Student: What is the starting design, and how does it sit on its target?

Tutor: It is an antibody Fv against a heavy metal-associated domain-containing protein from Latilactobacillus.

Target: MTQIVKITGMKCDGCTQNVQERFSKIAGVQSVEVSLEQKQATLQTATEIEHATLAAALEGTHYTVD

Starting design: VH: QVQLVQSGAEVVKPGASVKVSCKASGYTSSNGIIHWVRQAPGQGLEWIGSIGLLTGGTNYAQKFQGRATLTVDTSISTAYMELSRLRSDDTAVYYCTRRFYGRDELYGVWGKGTTVTVSS VL: DIVMTQTPLSLSVTPGQPASISCKSSQSLLDDFGDNFLSWYLQKPGQSPQSLIYKASNRFSGVPDRFSGSGSGTDFTLKISRVEAEDVGVYYCGQSMFRPYTFGSGTKVEIK

Backbone model:
């Protein structure tokens, strides 16, 4: 399934690589594509990933899951 | 193993277009961001743009905006780069490349390159 | 565009000796989180590039530990602790902080 996640705080392409890296490590995430312009990550997943799990992946960063 | 398989060499005339393919294959998800980089003979590396295999979202270096067109066929996990209005200084090897995670390690994969020769 | 300047342009090394390559960027590659978006690549003669280092100091999977990267902000270094014959080729640094992504002009490493 495809899950769209809005993200605040990404300011450069490096930011998108960081988000992609962190979300790719989540169990059940098959692929991640991050758009700086749309301020979102698009995930291909087996099941929907809970907001708390997504937020935990971004702990210690300036990026937040909306 | 993840591989990027590129289409074969092309010889084209000035003013024409060329379309290069890059097929992602292997165990892991074949979706992801594909970057296109070229290398003219005896020269360094030049980034053309990127495309998402999942979404088709594109980014282009300004130098190539309007001449390069990146597309995907998600059903076969293949990215394409088309370059139009070719000039002799477009002669180069064109590479596709991506990164992916496996077991907490980052892998970098490059295609073997597609030689495009623009010749009168 | 971010200009990437590599030094030296070429390097001739006795087998088993260390080598060091410098890369300087015209703008900081350090983000607010403390990551540097600087990568190193090797292009062996007649081959496509291969990825060595990401985020200035992390090796890609399969890259031998004799390769190490260091530096931050605008100044970066690739070190090869003991150069082997298979390490011959052109080394490039590249930045992915801001589009367009840009590369250094390369450092050719040879065995003497």
């Amino acid at each position: 399934m495809t899950q769209i996640v809005k993200i605040t705080g990404m300011k450069c392409d490096g930011c998108t690589q960081n988000v992609q890296e962190r979300f790719s490590k989540i169990a059940g995430v098959q692929s991640v594509e991050v758009s700086l312009e749309q301020k979102q990550a698009t995930l291909q997943t087996a099941t929907e990933i809970e907001h708390a799990t997504l937020a935990a992946a971004l702990e210690g960063t300036h990026y937040t899951v909306d | 193993q993840v591989q990027l398989v590129q289409s074969g060499a092309e010889v084209v005339k000035p003013g024409a277009s060329v379309k290069v393919s890059c097929k992602a294959s292997g165990y892991t998800s074949s979706n992801g961001i594909i970057h296109w980089v070229r290398q003219a003979p005896g020269q360094g590396l030049e980034w053309i743009g990127s495309i998402g295999l999942l979404t088709g979202g594109t980014n282009y270096a300004q130098k190539f905006q309007g001449r390069a067109t990146l597309t995907v066929d998600t059903s076969i996990s293949t990215a394409y780069m088309e370059l139009s209005r070719l000039r002799s200084d477009d002669t180069a090897v064109y590479y596709c490349t991506r990164r992916f995670y496996g077991r907490d390690e980052l892998y970098g994969v490059w295609g073997k390159g597609t030689t495009v020769t623009v010749s009168s | 565009d971010i200009v990437m300047t590599q030094t030296p342009l070429s390097l001739s090394v006795t087998p088993g000796q260390p080598a060091s390559i410098s890369c300087k960027s015209s703008q900081s590659l350090l983000d607010d989180f403390g990551d540097n978006f600087l990568s190193w690549y090797l292009q062996k003669p007649g081959q496509s590039p291969q990825s060595l280092i990401y985020k200035a100091s992390n090796r890609f999977s399969g890259v031998p530990d004799r390769f190490s990267g260091s530096g931050s902000g605008t100044d970066f270094t690739l070190k090869i602790s003991r150069v082997e014959a298979e390490d011959v080729g052109v080394y490039y640094c590249g930045q992915s902080m801001f589009r367009p992504y840009t590369f250094g002009s390369g450092t050719k490493v040879e065995i003497k």

Numbering is sequential along each chain. HC and LC mark the antibody's heavy and light chains; unmarked residues are the target's. Every structure here, and every verdict on binding, is computed rather than measured.

HC CDR-H2 lies against the strand residues Glu33, Thr42 and Gln44, while HC Tyr101 rests on a helix. LC CDR-L1 meets Asn18 and Thr61, and LC CDR-L3 covers Cys12, Asp13 and Gln17.

Student: What does serine in place of LC Asp32 do? The aspartate only grazes Lys11.

Tutor: Predicted binding is about unchanged. Serine brushes His62 instead, suggesting a peripheral position.

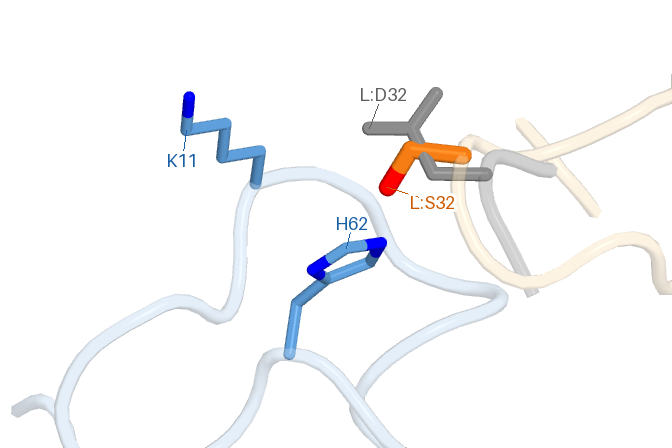
Serine in place of LC Asp32 near Lys11 and His62, with the old side chain gray, the new one orange and target residues blue. The close-ups each come from a single predicted structure, whose polar contacts are dashed; the text goes by what most predictions agree on, which may be fewer bonds.

Student: And histidine in place of HC Tyr101, alanine in place of LC Phe98 and glutamate in place of LC Tyr101? The first old ring touches Glu21, Ser24 and Lys25, the second Cys12, the third Asp13.

Tutor: This trial ranks worse. Histidine shifts to Gln20 and Glu21, alanine leaves Cys12, and glutamate makes no lasting contact. An acid near Asp13 may be repelled, but no mutation is isolated.

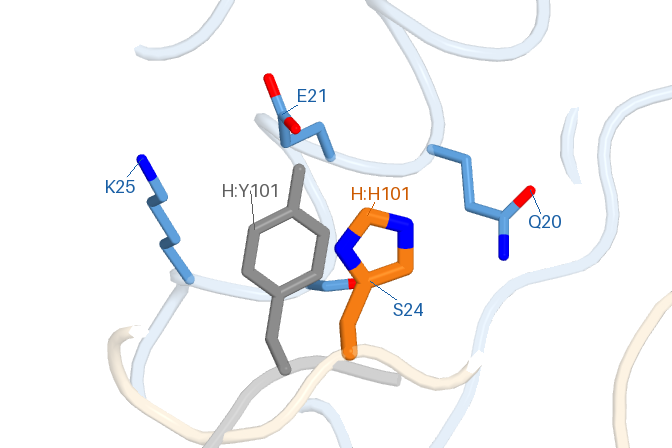
Histidine in place of HC Tyr101, with Gln20, Glu21, Ser24 and Lys25.

Student: HC Leu54 lies against Glu33, Thr42 and Gln44, and its backbone hydrogen-bonds to Glu33. What about phenylalanine there?

Tutor: The ranking hardly moves. The ring covers Thr2, Thr42 and Gln44 and the backbone bond survives, so this surface seems to accommodate extra bulk.

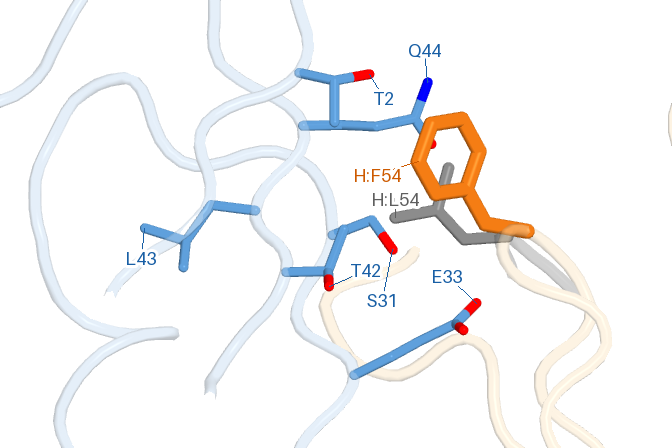
Phenylalanine in place of HC Leu54, with Thr2, Glu33, Thr42 and Gln44.

Student: LC Ser96 bonds to Gln17 through both backbone and side chain. What if glycine takes its place?

Tutor: Affinity is expected to hold. Only the backbone bond remains, so the hydroxyl appears dispensable.

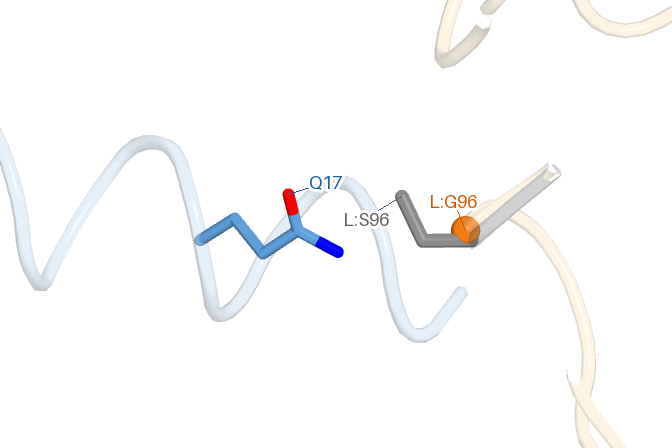
Glycine in place of LC Ser96, beside Gln17.

Student: Consider phenylalanine in place of HC Ser29, threonine in place of HC Ile33 and leucine in place of LC Arg99. The serine skims Gln30 and Ser31, the isoleucine touches Glu33, and the arginine forms salt bridges with Asp13 and Glu37.

Tutor: That combination is computed to be unfavorable. Neither new HC residue holds a contact. Leucine still touches Asp13 but cannot pair with the acids, a plausible cost that can't be separated from the other mutations.

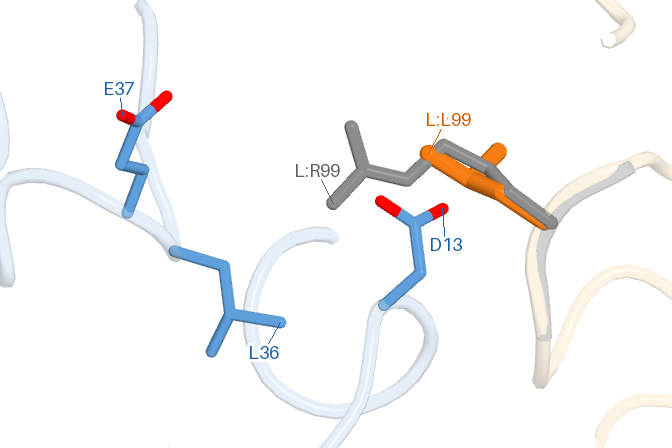
Leucine in place of LC Arg99, with Asp13, Leu36 and Glu37.

Student: How about isoleucine in place of LC Phe98, the ring against Cys12?

Tutor: It ranks level with the parent sequence. Isoleucine merely brushes Asp13, so the ring's contact with Cys12 seems to contribute little.

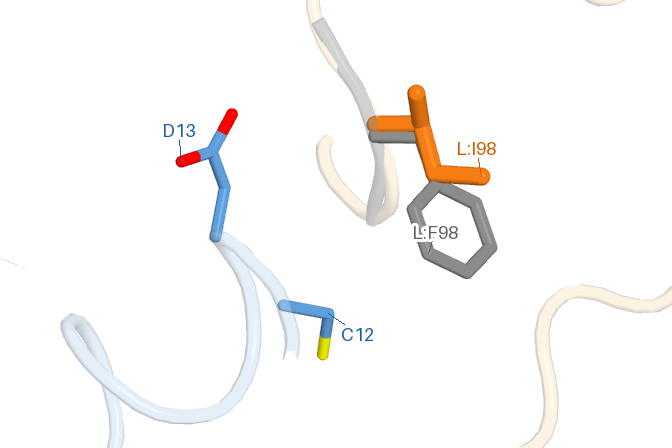
Isoleucine in place of LC Phe98, near Cys12 and Asp13.

Student: Take lysine in place of HC Leu54, arginine in place of HC Asp104 and leucine in place of LC Phe33. Leu54 in HC covers the strands, the aspartate grazes Lys25, and the phenylalanine touches Thr61.

Tutor: Together they are computed to be neutral. Lysine keeps only the backbone bond to Glu33, arginine has no stable partner, and leucine reaches Thr61, His62 and Tyr63. Gains and losses may cancel.

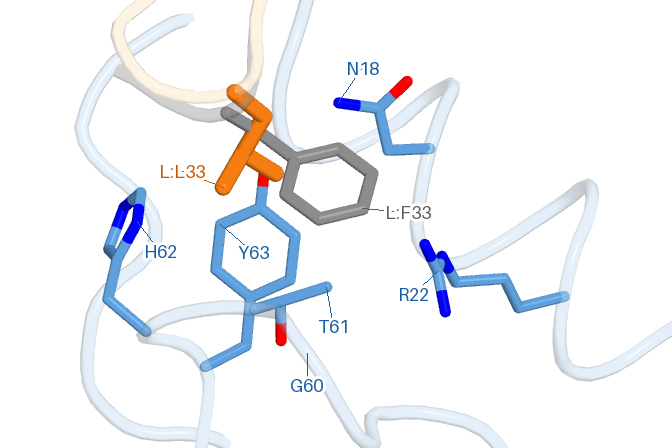
Leucine in place of LC Phe33, with Thr61, His62 and Tyr63.

Student: What about asparagine in place of HC Gly52, serine in place of LC Asp35 and glutamate in place of LC Tyr54? The glycine is close to Glu33, the aspartate hydrogen-bonds to Asn18, and the framework tyrosine skims Glu21.

Tutor: This is predicted to diminish binding sharply, and no reliable bound arrangement emerges. Crowding at the glycine or repulsion from Glu21 is conceivable, but there are no contacts to settle it.

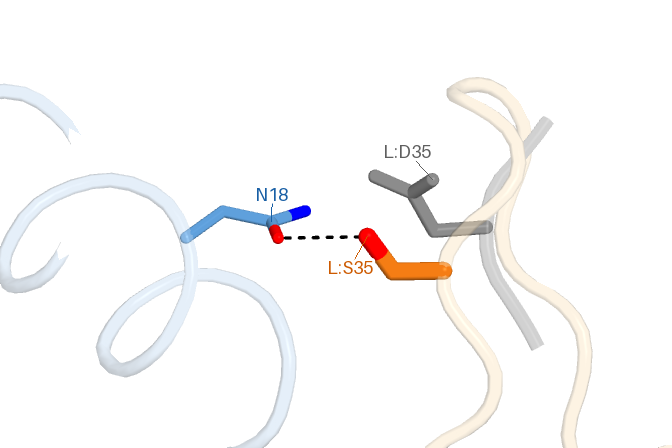
Serine in place of LC Asp35, beside Asn18.

Student: Within LC, suppose tyrosine goes in place of Asp32, leucine in place of Phe37 and histidine in place of Ser96. The aspartate is near Lys11, the ring spans Gly14, Gln17 and Asn18, and the serine bonds to Gln17.

Tutor: The set is expected to reduce affinity. Tyrosine gains His62 and histidine keeps the backbone bond, but leucine scarcely reaches the helix. Asn18 loses its hydrogen bonds to LC Asp31, Asp35 and Lys55, so the mutations together may loosen that cluster.

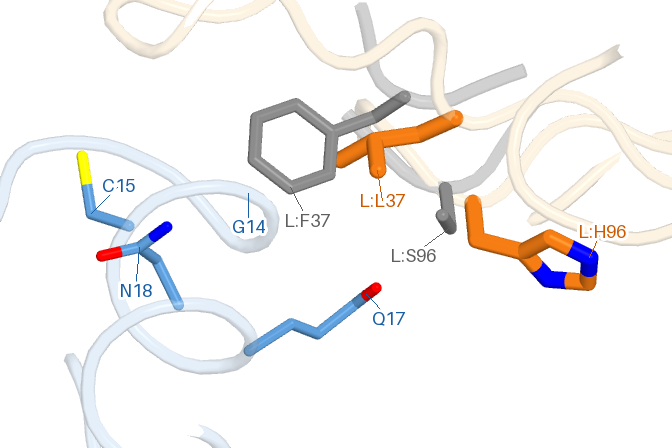
Leucine in place of LC Phe37 and histidine in place of LC Ser96, with Gly14, Gln17 and Asn18.

Student: And isoleucine alone in place of LC Phe33, which touches Thr61?

Tutor: That is predicted to boost binding, and it becomes the parent sequence. Isoleucine contacts Tyr63 as well as Thr61, although LC Asp35 lets go of Asn18. A compact, branched side chain probably fits this loop better than a flat ring.

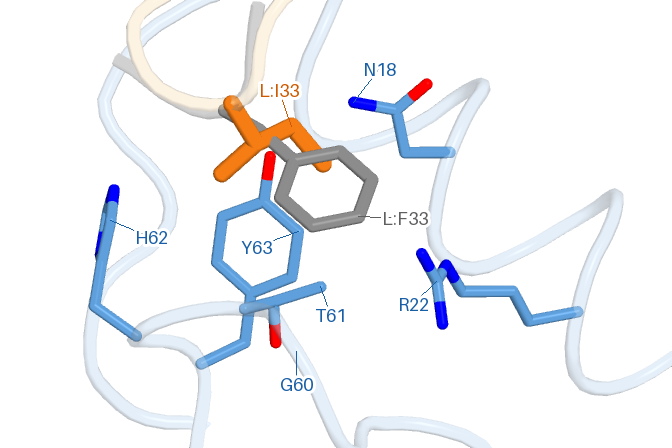
Isoleucine in place of LC Phe33, with Thr61, His62 and Tyr63.

Student: What follows from glutamate in place of HC Leu54, leucine in place of LC Phe37 and tyrosine in place of LC Ser96? The old residues meet the strands, the helix around Asn18, and Gln17, respectively.

Tutor: The design ranks far worse. Glutamate bonds to Gln44 but leaves Thr42, leucine touches only Gly14, and tyrosine trades Gln17 for a backbone bond to Gly14. An acid beside Glu33 and a disturbed fit on the helix could both contribute.

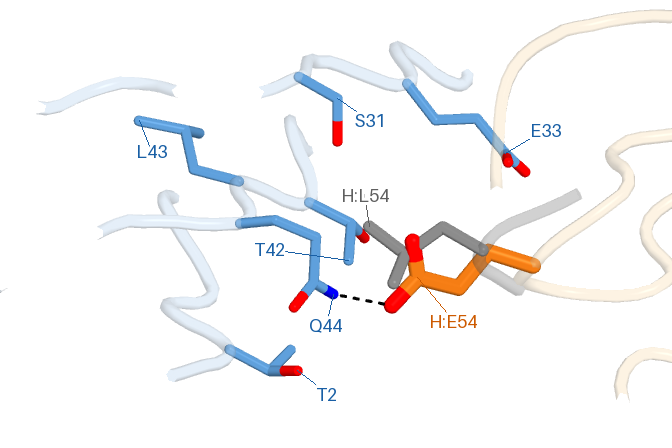
Glutamate in place of HC Leu54, with Glu33, Thr42 and Gln44.

Student: How do methionine in place of HC Leu53, tyrosine in place of HC Glu105 and threonine in place of LC Ser96 fare? The leucine's backbone bonds to Glu33, the glutamate has no steady contact, and the serine bonds to Gln17.

Tutor: They are expected to enhance affinity, and all join the parent sequence. Methionine and threonine keep the old bonds, and tyrosine stays off the target. Elsewhere, HC Tyr101 gains Gln20 and LC Asp35 regains Asn18. The effect may be indirect, and no single mutation can take the credit.

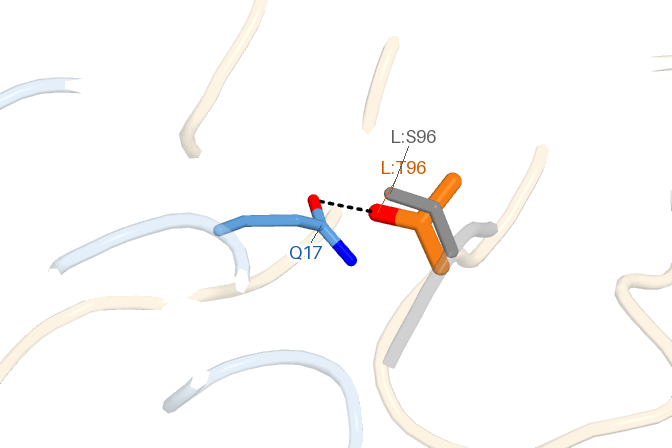
Threonine in place of LC Ser96, beside Gln17.

Student: What about isoleucine in place of HC Leu54, still against Glu33, Thr42 and Gln44?

Tutor: No real change in binding is predicted. Isoleucine keeps those contacts and adds Ser31, again suggesting that the exact hydrophobic shape matters little.

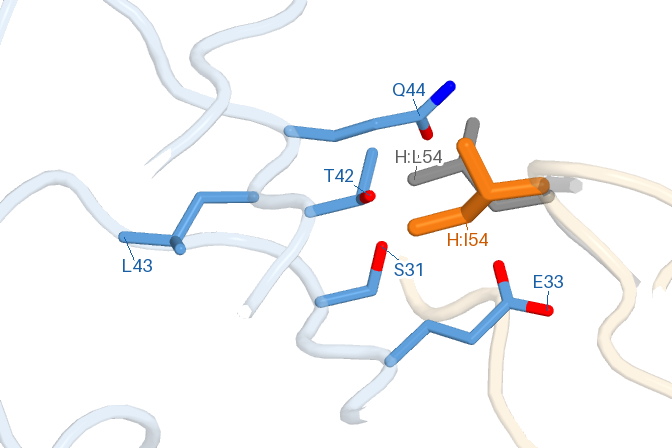
Isoleucine in place of HC Leu54, with Ser31, Glu33, Thr42 and Gln44.

Student: Now arginine in place of HC Leu54, tyrosine in place of LC Arg99 and arginine in place of LC Tyr101? The leucine covers the strands, the old arginine pairs with Asp13 and Glu37, and the old tyrosine hydrogen-bonds to Asp13.

Tutor: These are computed to be unfavorable. LC Tyr99 hydrogen-bonds to Asp13 and LC Arg101 forms a salt bridge with it, but Glu37 loses its partner. HC Arg54 also covers less of the strands. Either loss might matter.

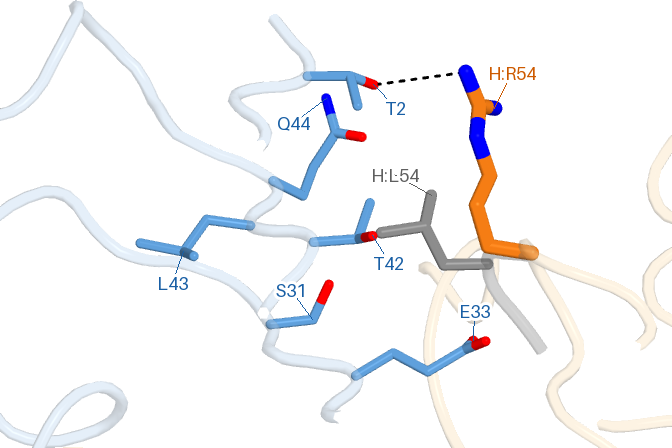
Arginine in place of HC Leu54, with Glu33, Thr42 and Gln44.

Student: And alanine in place of HC Ser29, which skims Gln30 and Ser31?

Tutor: It ranks about the same. Alanine makes no persistent contact, and there was probably little to lose.

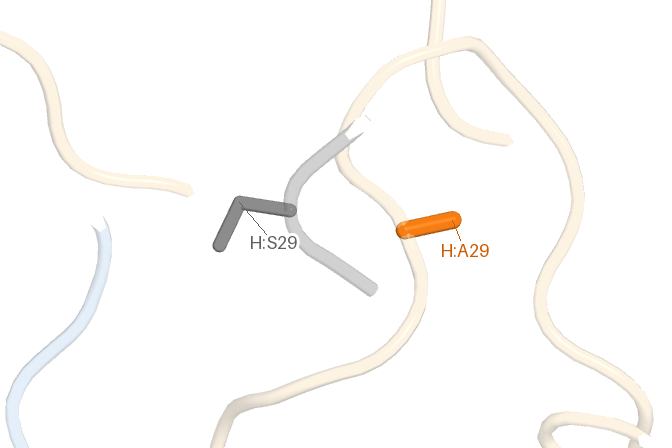
Alanine in place of HC Ser29, with the old binder laid onto the new pose and no target residue close enough to draw.

Student: What of tyrosine in place of HC Gly32, which lightly touches Glu33?

Tutor: The mutation is predicted to diminish binding. The ring reaches Ser31, so the contacts alone don't explain it; perhaps the loop needs glycine's small size or flexibility.

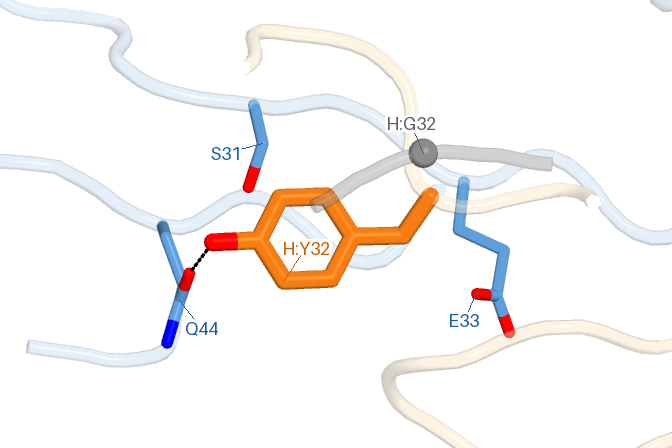
Tyrosine in place of HC Gly32, with Ser31, Glu33 and Gln44.

Student: Which design is best overall?

Tutor: The one carrying LC Ile33, LC Thr96, HC Met53 and HC Tyr105. It ranks far better than the start, with a confidently predicted interface.

Final design: VH: QVQLVQSGAEVVKPGASVKVSCKASGYTSSNGIIHWVRQAPGQGLEWIGSIGMLTGGTNYAQKFQGRATLTVDTSISTAYMELSRLRSDDTAVYYCTRRFYGRDYLYGVWGKGTTVTVSS VL: DIVMTQTPLSLSVTPGQPASISCKSSQSLLDDIGDNFLSWYLQKPGQSPQSLIYKASNRFSGVPDRFSGSGSGTDFTLKISRVEAEDVGVYYCGQTMFRPYTFGSGTKVEIK

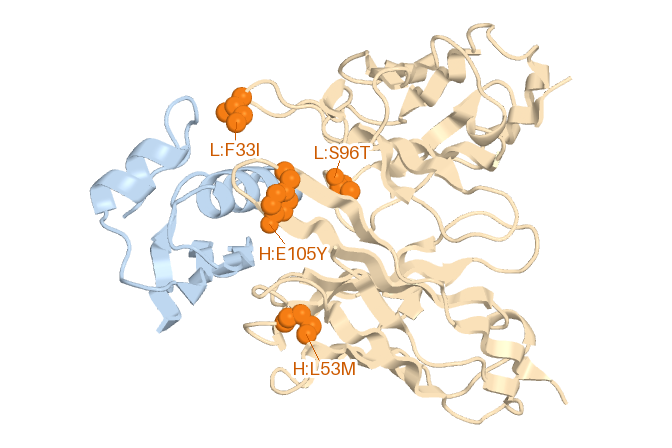
The whole final complex, with the target pale blue, the binder pale orange and side chains that differ from the start as orange spheres.

Student: So what does this target want from a binder?

Tutor: The predictions favor a branched hydrophobic residue at LC 33 against Thr61, His62 and Tyr63, the only gain traced to a single mutation. They also favor keeping LC Phe37 on the helix, polar partners for Asn18 at LC 31, 35 and 55, LC Arg99 by Asp13 and Glu37, and tyrosines at HC 101 and LC 101, though that evidence comes from combined mutations or contacts alone.

Glu33 is held by backbone bonds from HC 53 to 55, and HC 54 accepts leucine, isoleucine or phenylalanine. Small residues suit LC 96, beside Gln17, while HC 29, LC 32 and LC 98 tolerate the swaps tried singly.

The predictions argue against tyrosine in place of HC Gly32 and, less certainly, against bulky rings at LC 96 or new acids beside Asp13, Glu21 and Glu33.